# Tuning a nanobody against a helical face of the tail terminator

The most distinctive residue of this site on the tail terminator protein was a glutamate projecting from a helix. In the starting complex, the nanobody surrounded it with arginine, threonine and phenylalanine side chains.

Target sequence: MPRLNVMGELREILESALGGVPVRVDLPGERPGTVVVVRRCGGARQDALVDSPQVEVLMWAPTEAEAEGLAERVGDAMSRLPFTRGFCACEELEMRTDYDYVARSPRWYALYRLKTFQPKEG

Starting nanobody (VHH): QVQLQESGGGLVQAGGSLRLSCTVSGRLPFSSAVGWFRQAAGKGREFVAAMRWKTGRTYHTDSVKGRFTISKDSAKNTMYLQMNSLKPEDTAVYYCAHAKFIEGEMLESEVVNWGQGTQVTVSS

This is the structural model for those sequences.
């Protein structure tokens, strides 16, 4: 299975865990008040089966309290990721507030290093 | 990695109070919760209370709500369980526990680090 699907799978996992919060791989032109964006920002592929993507997660919400709650829920979902097929590890590198002065919106920033493994036919 | 050190257990009369401490060492991810379980003789461990380490959000089981208060001293990396209006049924070994996430209650299966336990005995 291609490595390119890691970000699509992550988006789906987070969207399911967050129950109605949109999770995107790019920021839409008309942004919802509450939205999560996931992006690959680095990492090295070890071989055809093993990848170590570095992933940013951006989390907008209308208030600082809602943004903090969203960060808690994203953190929970990411911490459970190693129990999901194809995801071997998830290390939190950063988690912090990151107010969006252009949009005038509360925002949180997270940075993770994942370890992914393309399972053999099982 | 993460280590937990409990203290503060002992013998107390019914209606009395006791404060347990749990000192946490090591780096905790943002989503981590630290909390308390207890185990009475001949029974399984049951959840008592927990807090999200970074945000301070707290969780309590119904049987201790209003009597037990969980708090943290961030400067000392120490969580406390203040136990008031103690009853004989509160007699148990109390364990500090760390889980990487929490949804409502902390589940025993989600605990990744345990303390050694401290005995609390409430006499009639």
């Amino acid at each position: 299975m291609p490595r390119l699907n890691v970000m699509g799978e992550l988006r789906e996992i987070l969207e399911s865990a967050l129950g109605g919060v949109p999770v995107r791989v790019d920021l839409p032109g008309e942004r919802p008040g509450t939205v999560v964006v996931v992006r690959r920002c680095g990492g090295a592929r070890q071989d055809a089966l093993v990848d170590s993507p570095q992933v940013e997660v951006l989390m907008w919400a209308p208030t600082e309290a809602e943004a903090e709650g969203l960060a808690e829920r994203v953190g929970d979902a990411m911490s459970r990721l190693p129990f999901t097929r194809g995801f071997c590890a998830c290390e939190e590198l950063e988690m912090r507030t990151d107010y969006d002065y252009v949009a005038r919106s509360p925002r949180w920033y997270a940075l993770y290093r994942l370890k992914t493994f393309q399972p053999k036919e099982g | 990695q993460v280590q937990l050190q409990e203290s503060g257990g002992g013998l107390v009369q019914a209606g009395g109070s006791l404060r347990l401490s749990c000192t946490v060492s090591g780096r905790l991810p943002f989503s981590s919760a630290v909390g308390w379980f207890r185990q009475a003789a001949g029974k399984g461990r049951e959840f008592v209370a927990a807090m999200r380490w970074k945000t301070g959000r707290t969780y309590h089981t119904d049987s201790v709500k209003g009597r037990f208060t969980i708090s943290k001293d961030s400067a000392k990396n120490t969580m406390y369980l203040q136990m008031n209006s103690l009853k004989p049924e509160d007699t148990a070994v109390y364990y500090c526990a760390h889980a990487k996430f929490i949804e409502g209650e902390m589940l025993e299966s989600e605990v990744v680090n345990w303390g050694q336990g401290t005995q609390v005995t409430v006499s009639s």

Nothing here was measured: the structures were computed, and every effect on binding reflects how a structure prediction model judged the interface. Residues are numbered sequentially along each chain, without an antibody numbering scheme.

That glutamate was the target's Glu72. From the binder's CDR2, Arg52 formed salt bridges with it and with target Asp76, Arg57 also paired with it, and Thr55 hydrogen-bonded to it. CDR1 brought Arg27, Phe30 and Ser31 to the interface, while Phe101 and Glu103 of CDR3 lay farther along the helix, around target Arg80.

Each variant was built on and compared with the template, meaning the best design up to that point. All replacements were in the binder.

## The helix from Glu72 to Arg80

S31D, in CDR1, was predicted to impair binding. Ser31 had rested against target Gly75 and hydrogen-bonded to target Ser79, whereas the aspartate variant could not be placed reliably. A larger, negatively charged side chain was probably a poor match for a close approach to a helix that already carried acidic residues. The starting design remained the template.

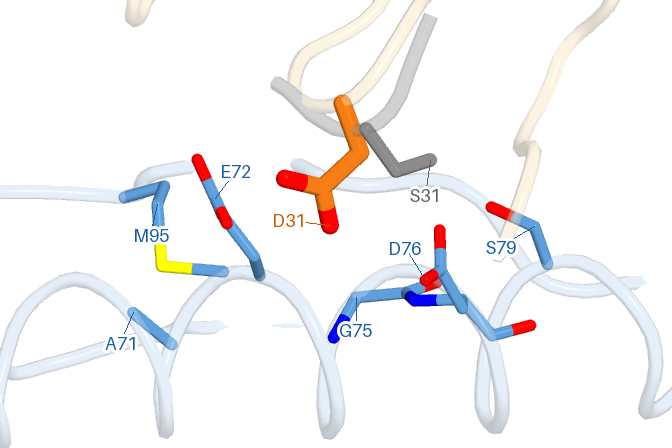
S31D laid onto the template's pose, with the old side chain in gray, the new one in orange and target residues, including Gly75, Asp76 and Ser79, in blue. Throughout, dashed lines are the polar contacts of just the one model drawn; a bond that most other predictions lack is treated as absent in the text.

The CDR2 replacement R52G was predicted to be deleterious. Arg52 had lain along target Glu72 and complemented both its charge and that of Asp76. Glycine offered neither charge nor packing surface, which plausibly explained why no dependable binding arrangement emerged. Arg52 was kept.

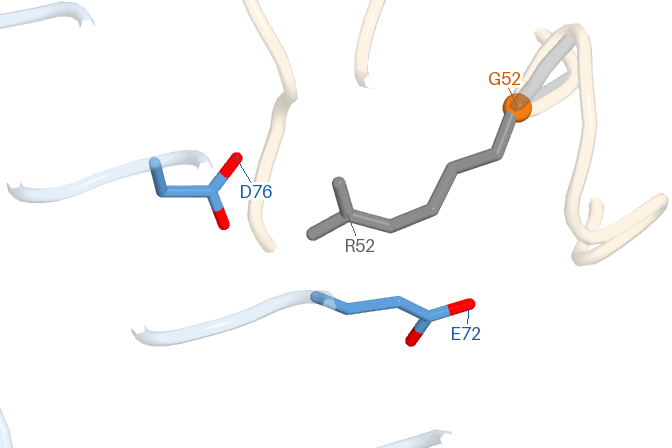
R52G superimposed on the template's pose, beside target Glu72 and Asp76.

R57K, also in CDR2, was predicted to be damaging. The arginine had formed a salt bridge with target Glu72, and with lysine the docking became uncertain. Since the positive charge was conserved, the result suggested that arginine's longer reach or its flat, hydrogen-bonding guanidinium group mattered too. The template did not change.

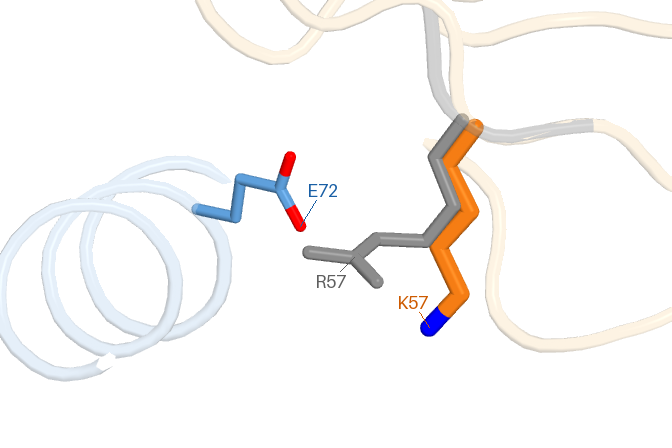
R57K next to target Glu72.

Combining that replacement with one in CDR3, R57K/E103S was predicted to impair binding. In the template, Arg57 had paired with target Glu72, and Glu103 had leaned on target Arg80 and formed a salt bridge with it. The variant gave no trustworthy contacts and was dropped. Because R57K had been unfavorable alone, this said little about the serine.

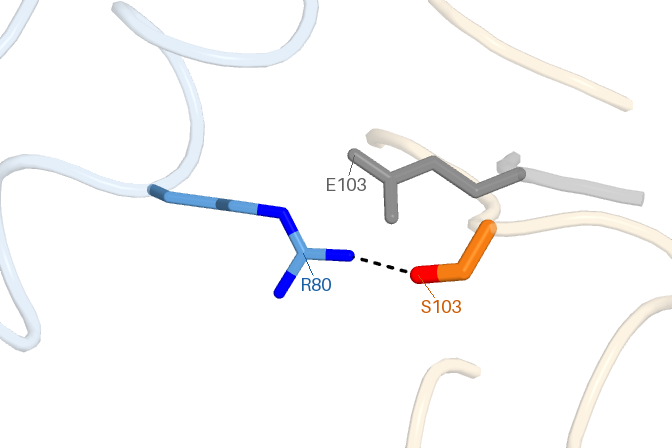
The E103S replacement of this variant, with target Arg80.

For I102P/E103I, at adjacent CDR3 positions, the predicted effect was deleterious. Ile102 had only grazed target Asp76, while Glu103 had engaged target Arg80, and the new loop found no convincing position on the target. Proline restricts the backbone and removes its amide hydrogen, so it may have disturbed the loop, but its effect could not be separated from the isoleucine's. Neither was retained.

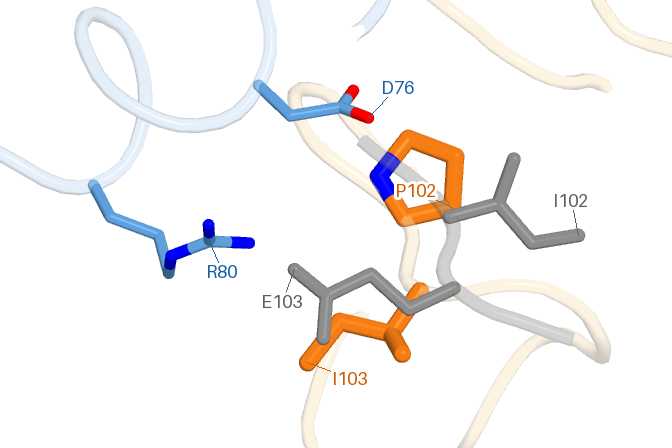
I102P/E103I laid onto the template's pose, near target Asp76 and Arg80.

## CDR1 at the Glu92 strand, and the neighboring loops

P29I, in CDR1, was predicted to improve binding greatly. Pro29 had made only glancing contact with Glu92, on a strand of the target, whereas Ile29 packed against it. Over in CDR3, the backbone of Ile102 also gained a hydrogen bond to target Asp76.

The branched side chain probably offered more surface to the aliphatic part of the glutamate, and releasing proline's backbone constraint may have helped the whole nanobody settle. As the only replacement in the variant, P29I could be credited with the gain, and it entered the template.

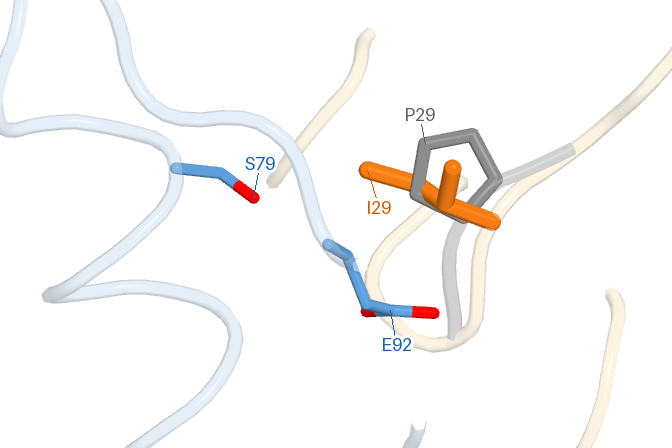
P29I with target Ser79 and Glu92.

On this new template, F30L/F101H was predicted to be severely damaging. Phe30 of CDR1 had nestled among target Ala71, Glu72, Met95 and Trp108, with its backbone hydrogen-bonded to Glu92. Phe101 of CDR3 had covered target Asp76, Ser79, Arg80 and, in this template, Phe83.

The variant had no well-defined binding mode and was discarded. Leucine lacks a broad, flat ring, and histidine is smaller and more polar than phenylalanine, so lost nonpolar packing was a reasonable explanation, though either position could have been responsible.

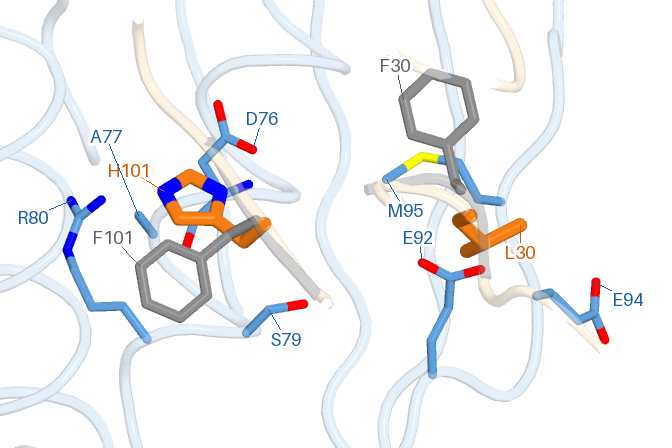
F30L/F101H overlaid on the template's pose, among target residues including Asp76, Ser79, Arg80, Glu92 and Met95.

F30R/R57K, spanning CDR1 and CDR2, was predicted to impair binding sharply. Phe30 had filled the patch between the target's helix and strands, and Arg57 had both touched and paired with target Glu72. Neither new side chain could be located with confidence. Putting a charge against target Met95 and Trp108 was probably costly, but the lysine had already been a liability alone, so the blame could not be divided. The template stood.

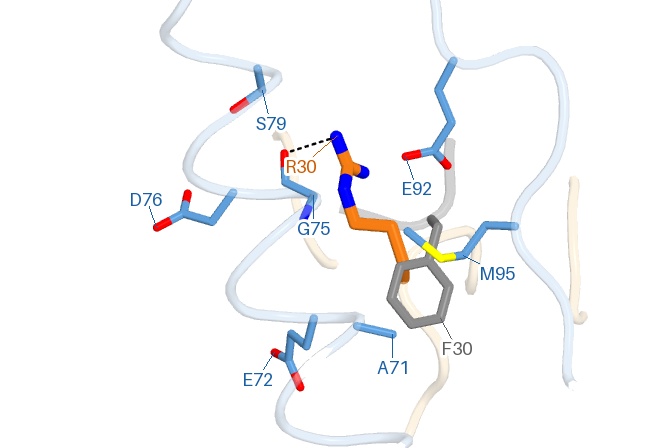
The F30R replacement of this variant, with target residues including Ala71, Glu72, Glu92 and Met95.

A strongly deleterious effect was predicted for I29L/R52N, in the same two loops. Ile29 had rested on target Glu92 and Arg52 had bridged target Glu72 and Asp76, but the variant's placement was too uncertain to read. Asparagine is short and neutral, so the loss of charge pairing was a likely cause, in line with R52G. Leucine's own effect remained unknown, and neither replacement was carried forward.

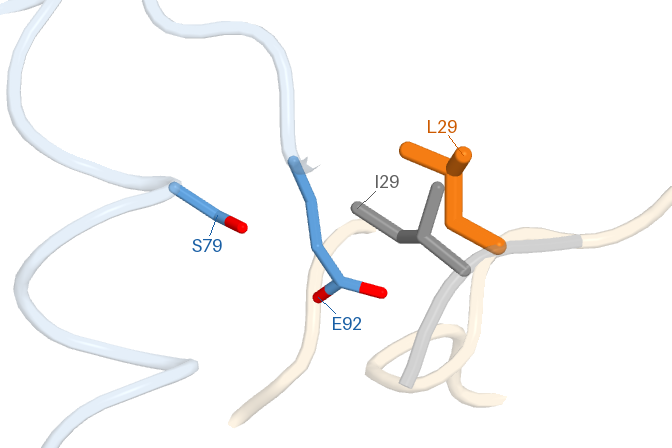
The I29L replacement laid onto the template's pose, near target Ser79 and Glu92.

## CDR3 beside Asp76 and Arg80

I102L/E103S was predicted to be advantageous. Leu102 kept the backbone hydrogen bond to target Asp76, a contact that does not call for a particular side chain. Ser103 only brushed target Arg80, where the glutamate had formed a salt bridge, and the binder's Arg52 lost its salt bridge to target Glu72.

These contacts did not explain the improvement, and neither replacement was tested alone. The result did indicate that the charge pair at position 103 was dispensable in this setting. Both replacements joined P29I in the template.

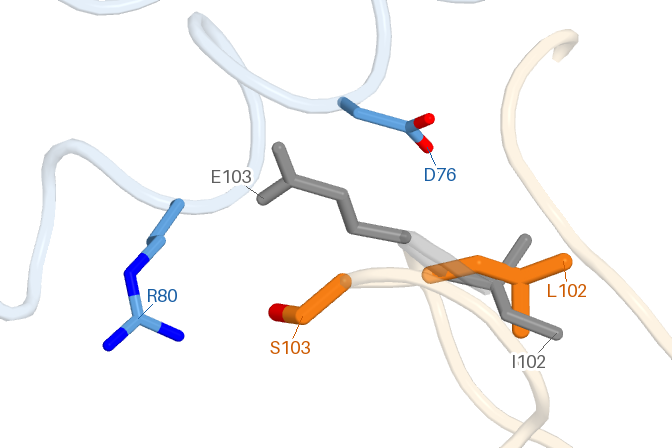
I102L/E103S alongside target Asp76 and Arg80.

## Glu72 and the adjoining nonpolar patch

The variant F30Y/R57K was predicted to be highly damaging. The template had held Phe30 against target Ala71, Glu72, Met95 and Trp108, and Arg57 against Glu72, while the variant yielded no reliable complex. Tyrosine's hydroxyl may have lacked room or a partner there. With R57K present again, however, this was no clean test of tyrosine, and the pair was set aside.

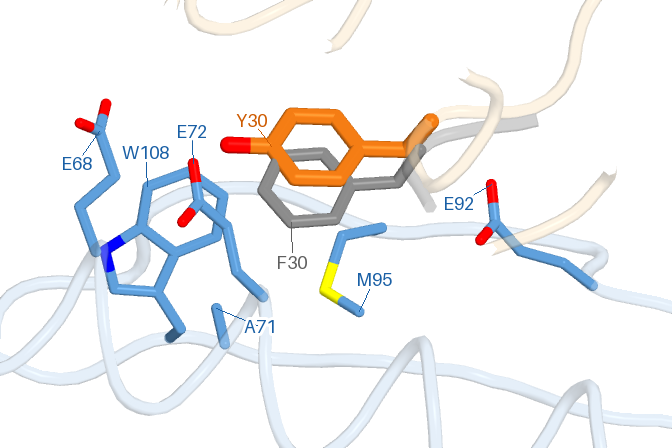
The F30Y replacement on the template's pose, with target residues including Ala71, Glu72, Met95 and Trp108.

R52L was predicted to impair binding severely. In this template, Arg52 had packed against target Glu72 and formed a salt bridge with Asp76. Leucine could in principle supply packing, yet the nanobody no longer docked convincingly. Together with the glycine and asparagine variants, this pointed to a need for a long, positively charged side chain, and the arginine stayed.

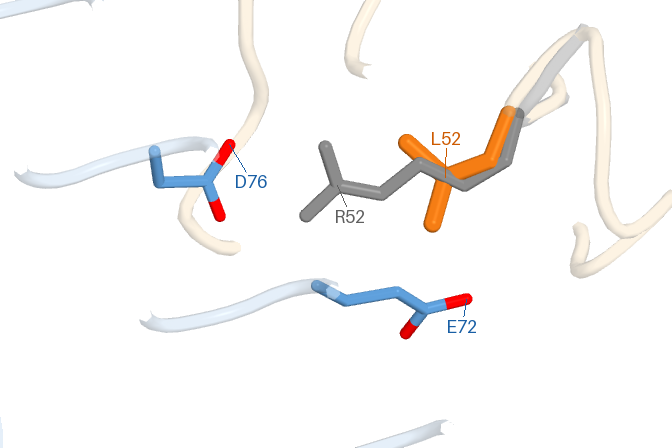
R52L superimposed on the template's pose, facing target Glu72 and Asp76.

At the other CDR2 arginine, R57F was predicted to be strongly deleterious. Arg57 had provided both surface contact and a salt bridge to target Glu72, and no credible placement was found with phenylalanine. The ring is flat, like a guanidinium group, but has neither its charge nor its hydrogen-bond donors. Given the lysine result as well, the position seemed to need arginine's charge and geometry together. The template was unchanged.

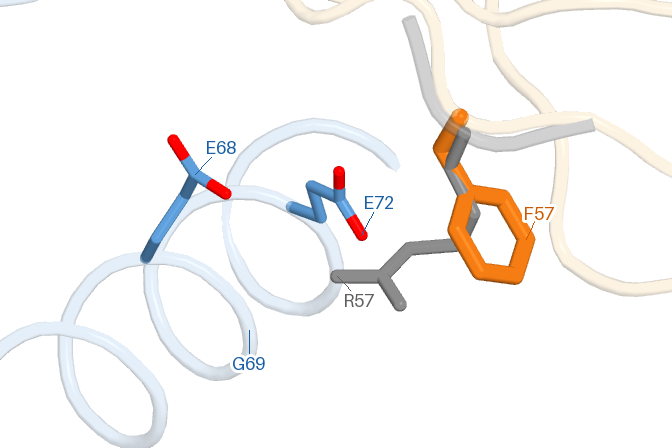
R57F laid onto the template's pose, near target Glu68, Gly69 and Glu72.

## The Arg80 end of the helix and the edge of CDR1

R27K/F101P was predicted to be very damaging. Arg27 of CDR1, which had initially hydrogen-bonded to the backbone of target Glu92, only skimmed that residue in this template, and Lys27 made no lasting contact. Phe101 had spread across target Asp76, Ser79, Arg80 and Phe83, whereas Pro101 scarcely reached Asp76.

Other contacts shifted too. The binder's Ser31 gave up its packing against target Gly75 and its hydrogen bond to Ser79, bonding instead to the Gly75 backbone and to Glu92. Binder Arg52 recovered its salt bridge with target Glu72. Losing the aromatic ring looked like the main cost, although it was not isolated, and the variant was rejected.

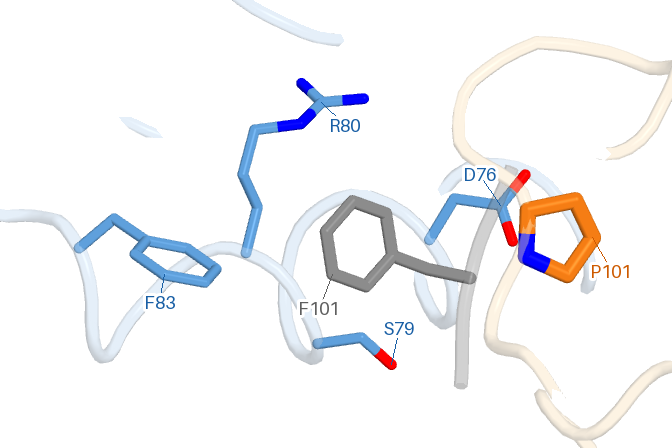
The F101P replacement of this variant, with target Asp76, Ser79, Arg80 and Phe83.

R27H/S103T was predicted to be neutral. His27 lost the arginine's faint contact with target Glu92, while Thr103, with its extra methyl group, packed against target Arg80 where serine had hardly touched. Both effects may have been small, or they may have cancelled. This tolerance at position 27 supported suspicion of F101P in the preceding variant, but with no gain the template kept Arg27 and Ser103.

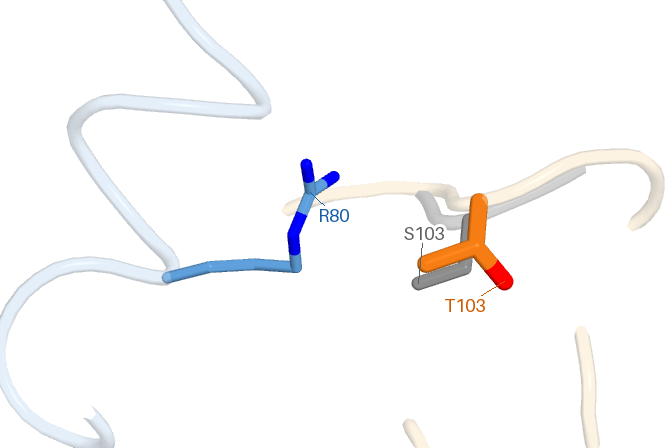
The S103T replacement of this variant, beside target Arg80.

The CDR3 pair A99S/E110D was predicted to be beneficial. Neither alanine nor serine at position 99 made steady contact with the target. Glu110 had made none either, but Asp110 formed a salt bridge with target Arg80, and the binder's Arg52 regained its salt bridge with target Glu72.

The shorter, less flexible aspartate may have held its carboxylate in a better place to meet the arginine. An indirect effect of Ser99 on loop shape could not be excluded, so the credit belonged to the pair. Both were kept.

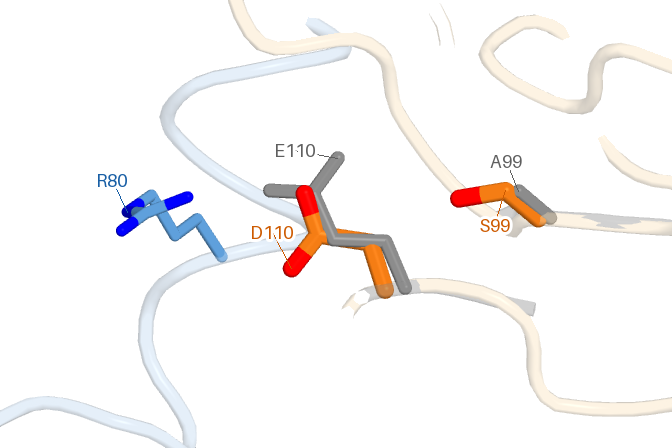
A99S/E110D with target Arg80.

## The whole interface

The best design overall carried P29I/A99S/I102L/E103S/E110D. It was predicted to bind far better than the starting nanobody, and its interface was modelled with confidence.

Final sequence: QVQLQESGGGLVQAGGSLRLSCTVSGRLIFSSAVGWFRQAAGKGREFVAAMRWKTGRTYHTDSVKGRFTISKDSAKNTMYLQMNSLKPEDTAVYYCAHSKFLSGEMLESDVVNWGQGTQVTVSS

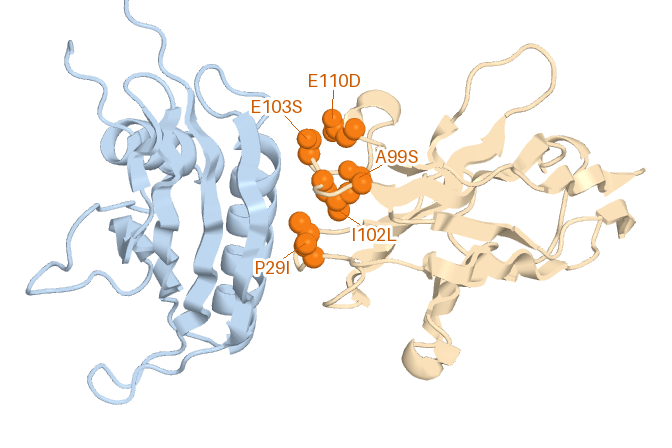
The final complex, with the target in pale blue, the binder in pale orange and the side chains that differ from the start as orange spheres.

Against the acidic part of the helix, the predictions favored arginine at binder positions 52 and 57, the first pairing with target Glu72 and Asp76 and the second with Glu72. Small hydroxyl side chains accompanied them: binder Ser31 by target Gly75 and Ser79, and binder Thr55, which was never varied, by target Glu68 and Glu72.

For packing, they favored isoleucine over proline at position 29, against target Glu92. They also favored keeping Phe30 on the target's Ala71, Met95 and Trp108 patch and Phe101 over its Asp76 to Phe83 stretch, although those rings were only ever replaced alongside other residues. Around target Arg80, the preferred arrangement had a salt bridge from binder Asp110 and a hydrogen bond from binder Ser103, with the Leu102 backbone bonded to target Asp76 nearby.

The predictions argued against aspartate at position 31 and against every replacement tried for the CDR2 arginines, even lysine at 57. On less direct evidence, they also discouraged giving up either interface phenylalanine or putting proline at 101 or 102.